# Reading a nanobody interface on a TonB domain protein

The target is a TonB C-terminal domain-containing protein from Mesorhizobium: MRFLMTSLLVVCSVSAHARQAVSVERIGGCLVLPVAAVDNHVKAIFEVTLDKAGKVKSVTVVSYGPHSEAAAKAAQQLTKSIQRCWPPGVKTSPMRITVDLSKI

The starting binder is a nanobody of 120 residues: QVQLVESGGGMVQPGGSLRLSCAASGFSVSDSLMSWVRRAPGKGPEWVSYITAIGDDKIYADSVKGRFTISRDNAKNTLYLQMNSLKPEDTALYYCARLGADDGTLRPYWGQGTQVTVSS

Folding the sequences together gives this model.
Amino acid sequence: MRFLMTSLLVVCSVSAHARQAVSVERIGGCLVLPVAAVDNHVKAIFEVTLDKAGKVKSVTVVSYGPHSEAAAKAAQQLTKSIQRCWPPGVKTSPMRITVDLSKI
Amino acid sequence: QVQLVESGGGMVQPGGSLRLSCAASGFSVSDSLMSWVRRAPGKGPEWVSYITAIGDDKIYADSVKGRFTISRDNAKNTLYLQMNSLKPEDTALYYCARLGADDGTLRPYWGQGTQVTVSS
Repeated sequence: MRFLMTSLLVVCSVSAHARQAVSVERIGGCLVLPVAAVDNHVKAIFEVTLDKAGKVKSVTVVSYGPHSEAAAKAAQQLTKSIQRCWPPGVKTSPMRITVDLSKI
Repeated sequence: QVQLVESGGGMVQPGGSLRLSCAASGFSVSDSLMSWVRRAPGKGPEWVSYITAIGDDKIYADSVKGRFTISRDNAKNTLYLQMNSLKPEDTALYYCARLGADDGTLRPYWGQGTQVTVSS
């Protein structure tokens, strides 16, 4: 009778895509969401770049919505939270992260 | 895999209290930003409260400050919402939400909700 362990190994395998998702999830647990981001159902895309040592060099807003002063300010506040929450050991640069509160 | 199951809703008179629970599986509530969101009849979703994983900060919508308390029990992997001094305008379907990651996107994921009805 065969006992194939491949199903557990497949579940445990980590692609570059899955590693990125795990890193984003860790950031999500650390974030402090500006009240304006939640209230305005903000969706924003950020670009994170790292320096040679692997520390965050910049976090910039690539896009945000809805287009309002409150949403723009909230997206900018989120850049600081993302930078503060960046996990050690992540080396992907540049990396894009989307925060999508449009369904709250 | 990931599940959120809300419970504790019911019918209550104005001024009453209820405690909502959200049993989570497939992830740890201690590692996620967790929130309560409500949807009143004929209305869009309204966030109620959230609690951060790190720092354990608790933030409330103005409409519920002083009446509602969010908390979690990491050992039971459960999120709570204590609702006191309930008003008819609190009538809604209450959802537990997790800010989770999917393919580089952080977005809320919801349970099925538990109904709270405050009637005079």

Numbering runs sequentially along each chain and follows no antibody scheme. The site on the target combines helical residues (Val24, Glu25, Gly28 to Cys30, Val35, Val38), a strand from Ile97 to Asp100, and loop residues including Leu33, Leu101 and Ile104. Much of this surface is nonpolar. Every structure and outcome here is computed, and none is measured in an assay.

Each candidate carries substitutions in the binder and is compared with the current lead, initially the starting design.

## The binding loops against the helix and strand

Problem: Does S32Y/D103G help or hurt predicted binding?

Solution: It hurts badly. In the lead, binder Ser32 in CDR1 grazes target Gly29, and binder Asp103 in CDR3 has no lasting partner. The candidate cannot be placed on the target with confidence. A tyrosine ring may be too bulky so near the helix, but the two substitutions are not tested separately.

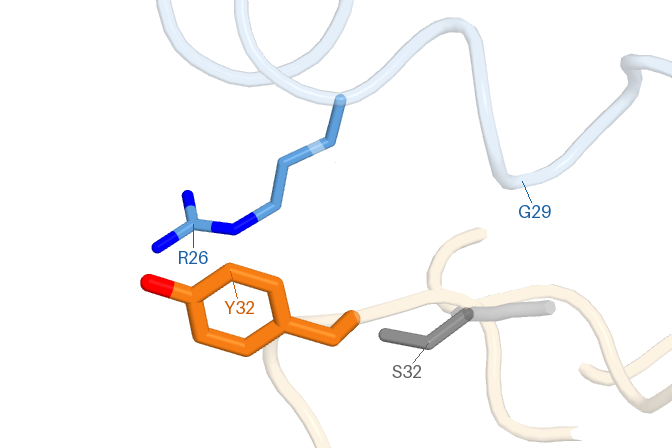
S32Y is shown near target Arg26 and Gly29, with the old side chain gray, the new one orange and the target's residues blue. Only one of the repeated predictions is pictured each time, with dashes for its possible hydrogen bonds; some don't hold up in repeat predictions, and the text doesn't count them.

Problem: Is the D57L/L106N variant predicted to enhance binding to the target?

Solution: No, it greatly reduces predicted binding, and no reliable pose emerges. Binder Asp57 only brushes target Val32. Binder Leu106, however, nestles against target Val24, Gly28 and Val99 while its backbone hydrogen-bonds to the strand at Thr98 and Asp100. A polar asparagine in that greasy spot is the likelier cause, though D57L may contribute.

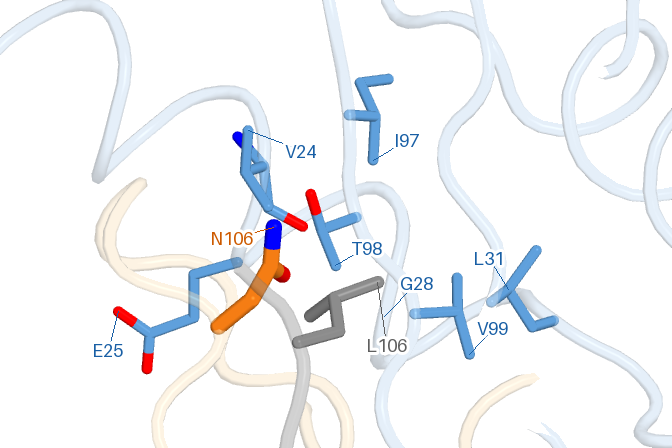
L106N is laid onto the lead's pose, among target residues including Val24, Gly28, Thr98 and Val99.

Problem: Indicate whether L99F raises, lowers or preserves modelled binding.

Solution: It lowers modelled binding. Binder Leu99 in CDR3 lightly touches target Gly28 and Leu101, and with phenylalanine the binder's placement becomes uncertain. A light contact need not mean spare room, and the rigid ring may not fit.

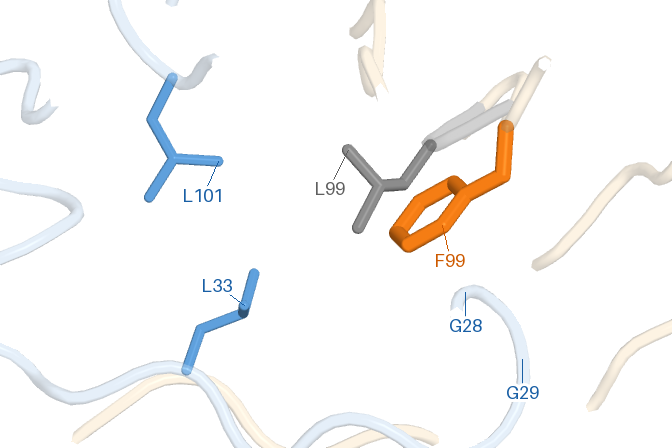
L99F is shown with target Gly28, Gly29, Leu33 and Leu101.

Problem: You need a binder predicted to be at least as good as the current lead. Does I54P/D103G clear that bar?

Solution: No, it falls short, with no dependable pose. Binder Ile54 in CDR2 rests on target Cys30 and shares a backbone hydrogen bond with target Gly29. Proline lacks an amide hydrogen and restricts the backbone, so it could disrupt this pairing. The part played by D103G is unresolved.

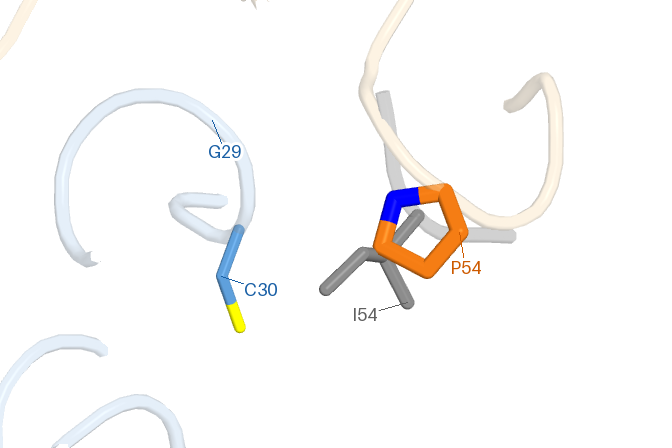
I54P is overlaid on the lead's pose beside target Gly29 and Cys30.

Problem: Does S32R/R98L bring about stronger predicted binding than that of the current lead?

Solution: No, predicted binding weakens sharply, and the complex is no longer well defined. Binder Arg98 forms a salt bridge with target Glu25, which leucine cannot replace. S32R also puts a long, charged side chain near target Gly29, so either change could be responsible.

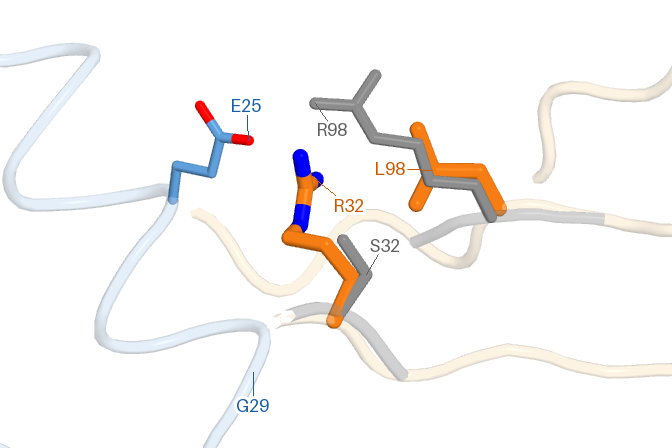
S32R/R98L is superimposed on the lead's pose, with target Glu25 and Gly29.

Problem: Is L106V expected to help or hurt binding?

Solution: It is expected to hurt severely, and no convincing pose remains. Valine is nonpolar too, but it is shorter and branches closer to the backbone. It probably cannot reach across target Val24, Gly28 and Val99 as leucine does, which suggests that shape matters here along with hydrophobicity.

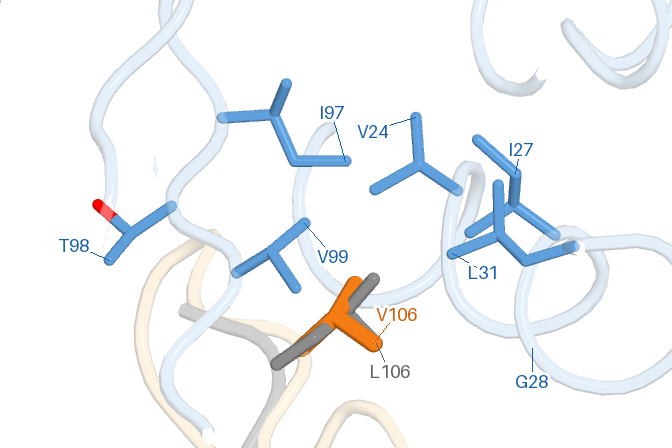
L106V is shown among target residues including Val24, Ile27, Gly28, Leu31 and Val99.

Problem: Does the L33D/L99F variant enhance computed binding?

Solution: No, it reduces computed binding steeply and leaves the pose in doubt. Binder Leu33 lies against the target's own Leu33, and aspartate would bring a charge into that nonpolar contact. Because L99F alone costs less, L33D appears to add damage of its own.

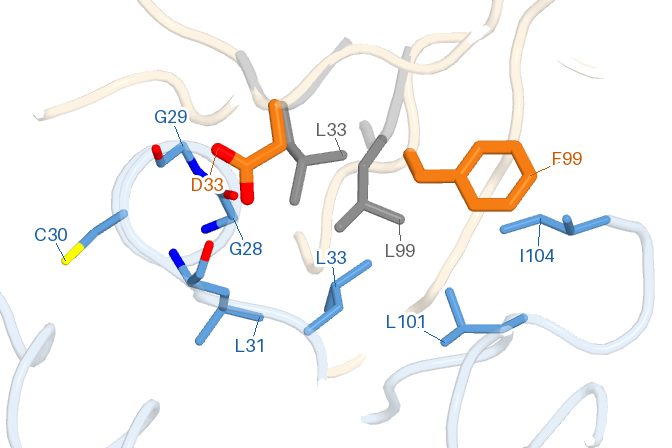
L33D/L99F is laid onto the lead's pose, near target residues including Gly28, Leu31, Leu33 and Leu101.

Problem: Indicate whether I54D raises, lowers or preserves predicted binding.

Solution: It lowers predicted binding, and the binder has no clear placement. Aspartate could in principle keep the backbone bond to target Gly29. The loss therefore more plausibly comes from trading a nonpolar contact with target Cys30 for a charge that prefers water.

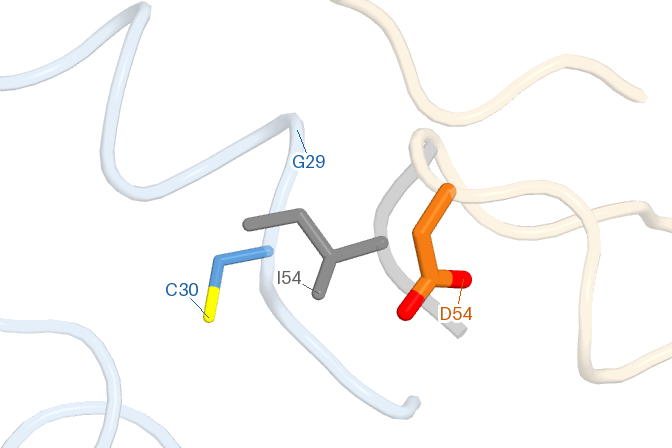
I54D is overlaid on the lead's pose next to target Gly29 and Cys30.

Problem: You need predicted binding at least as good as the current lead's. Does I54V/D103G clear that bar?

Solution: Yes, and surpasses it, so both substitutions carry forward in a new lead. Binder Val54 keeps the backbone bond to target Gly29 and the contact with Cys30. Unlike the aspartate it replaces, binder Gly103 skims target His17, Gln20, Ala21 and Val24, perhaps because a small, flexible residue lets CDR3 settle closer. Neither substitution can take sole credit, and D103G also appears in two losing candidates.

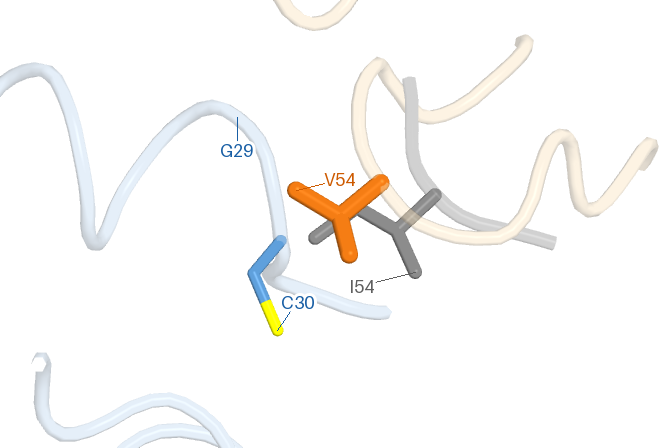
I54V is shown with target Gly29 and Cys30.

## Around target Leu33 and the rim of the site

Problem: Does L33G bring about stronger modelled binding than that of the current lead?

Solution: No, modelled binding weakens. Binder Gly33 gives up the packing against target Leu33 and only grazes target Gly28 and Gly29. Binder Tyr50 gains a hydrogen bond to the backbone of target Leu31, but this apparently cannot make up for the missing side chain.

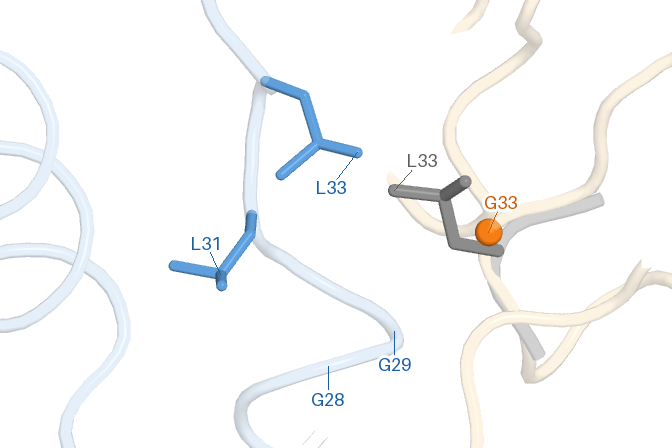
L33G is shown with target Gly28, Gly29, Leu31 and Leu33.

Problem: Does D57H/G103Y help or hurt predicted binding?

Solution: It hurts greatly. Binder residue 57 loses its faint touch on target Val32, and residue 103 loses its light contacts around target Ala21. The backbone hydrogen bond from binder Ala101 to target Glu25 also disappears. Tyrosine may push CDR3 away from the helix, although the histidine cannot be excluded as a cause.

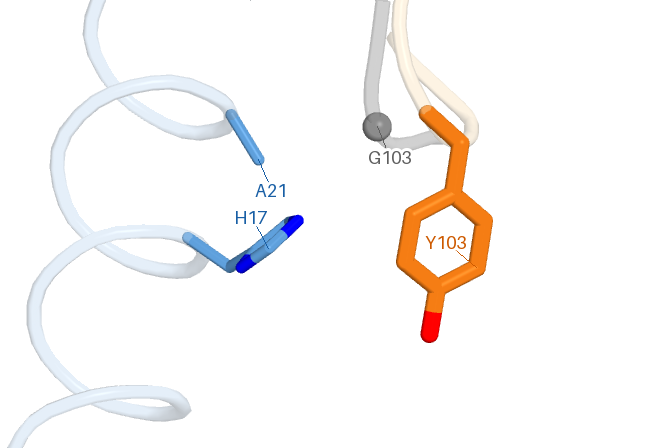
G103Y is shown with target His17 and Ala21.

Problem: Is the Y50W variant expected to enhance binding?

Solution: No, it reduces expected binding. Binder Tyr50 in CDR2 both leans on target Leu33 and hydrogen-bonds to its backbone. Tryptophan lacks the hydroxyl and lies against target Val35 and Val38 instead. The new packing seems to be worth less than the interactions it replaces.

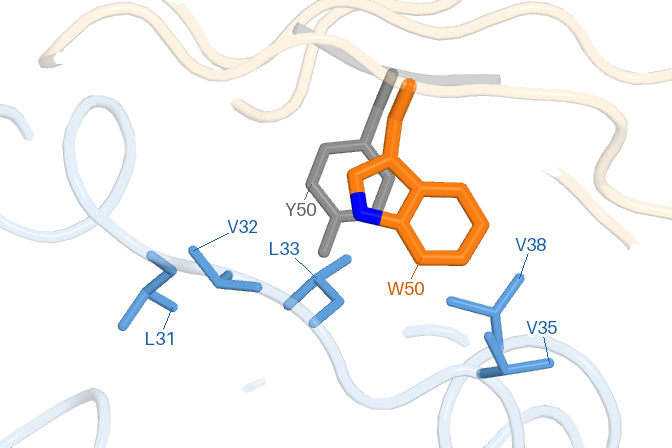
Y50W is shown with target Leu31, Val32, Leu33, Val35 and Val38.

## CDR3 across the target's loops, strand and helix

Problem: Indicate whether P108F raises, lowers or preserves computed binding.

Solution: It raises computed binding, and P108F joins I54V/D103G in the current lead. Just before this change, binder Pro108 packs only against target Ile104. Phenylalanine reaches target Leu33, Leu101 and Ile104 together, and binder Leu99 now sits firmly on target Gly28. The ring plausibly fills a nonpolar hollow that proline leaves partly empty.

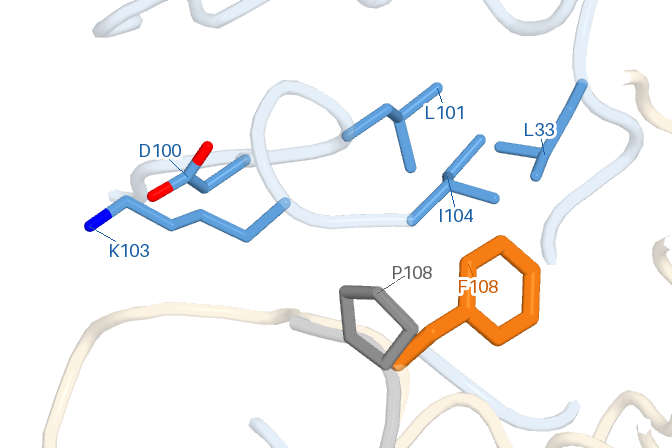
P108F is shown with target Leu33, Asp100, Leu101, Lys103 and Ile104.

Problem: You need a binder predicted to do at least as well as the current lead. Does R107Q clear that bar?

Solution: Yes, it roughly matches it, but the lead keeps Arg107. Arginine and glutamine alike only brush target Asp100, so the positive charge seems to contribute little. The candidate also shows the backbone bond between binder Val54 and target Gly29, which is not steady in the current lead, without a clear benefit.

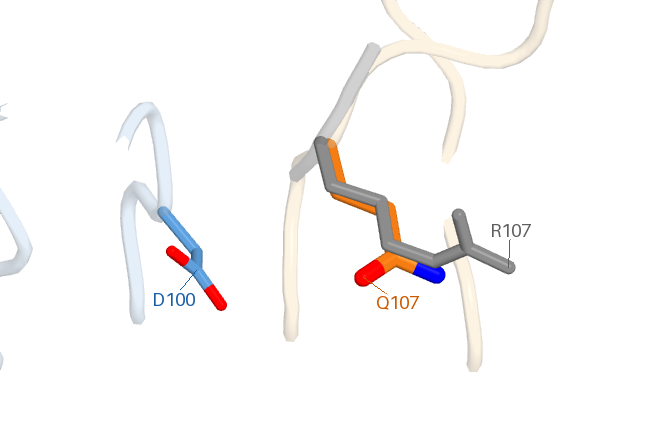
R107Q is shown beside target Asp100.

Problem: Does L106S bring about stronger predicted binding than that of the current lead?

Solution: No, predicted binding weakens drastically, and no trustworthy pose is found. Small, polar serine is a poor stand-in for leucine against target Val24, Gly28 and Val99. As with asparagine and valine, losing that fit may also loosen the backbone pairing with the target strand.

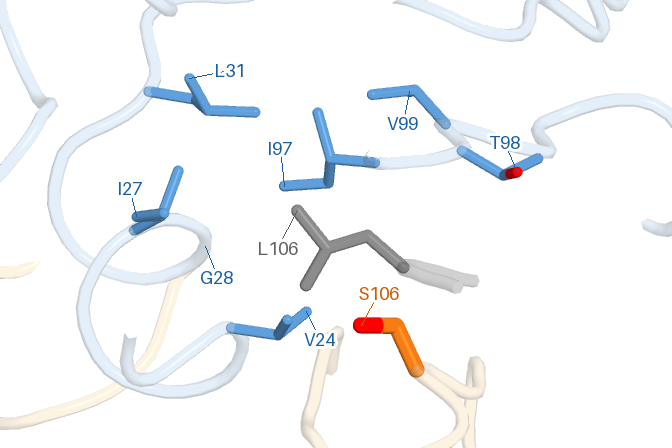
L106S is laid onto the lead's pose, among target residues including Val24, Gly28, Ile97 and Val99.

Problem: Does R98I help or hurt modelled binding?

Solution: It hurts heavily, leaving the binder without a settled position. Isoleucine has neither the charge nor the reach to pair with target Glu25. This single substitution isolates binder position 98, as S32R/R98L does not, and supports the inference that the salt bridge matters.

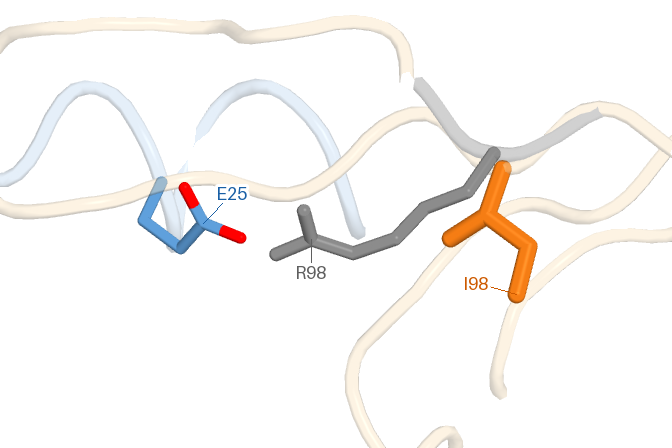
R98I is superimposed on the lead's pose beside target Glu25.

## The interface as a whole

The best design carries I54V/D103G/P108F: QVQLVESGGGMVQPGGSLRLSCAASGFSVSDSLMSWVRRAPGKGPEWVSYITAVGDDKIYADSVKGRFTISRDNAKNTLYLQMNSLKPEDTALYYCARLGADGGTLRFYWGQGTQVTVSS

It is predicted to bind far better than the start, and its modelled interface is moderately confident.

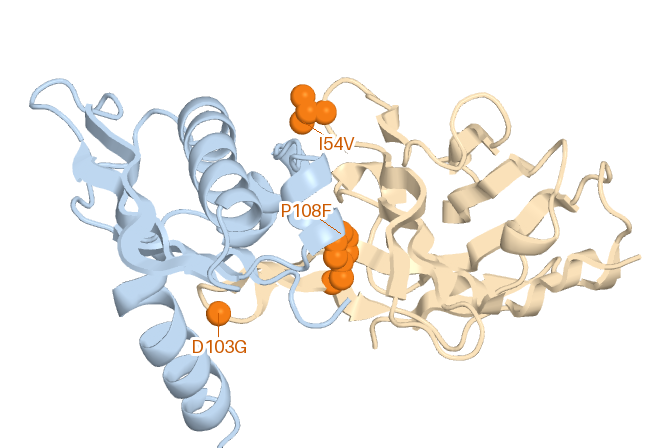
The whole final complex is shown with the target pale blue, the binder pale orange and the side chains changed by I54V/D103G/P108F as orange spheres.

The predictions favor a binder anchored through CDR3. Its Leu106 fits against target Val24, Gly28 and Val99, the backbones of its Gly104 and Leu106 pair with the target strand, and its Arg98 supplies a long, positive partner for target Glu25. Phenylalanine at binder position 108 extends the nonpolar contact across target Leu33, Leu101 and Ile104.

In the other loops, they favor binder Leu33 and Tyr50 against target Leu33, with tyrosine's hydrogen bond intact. Valine at binder position 54 and glycine at 103 are favored as a pair, while position 107 tolerates glutamine.

They disfavor shorter or polar side chains at binder position 106, nonpolar ones at 98, glycine at 33, and aspartate at 54 and probably at 33. Extra bulk is no general remedy: an aromatic ring improves predicted binding at 108, whereas phenylalanine at 99 and tryptophan at 50 reduce it.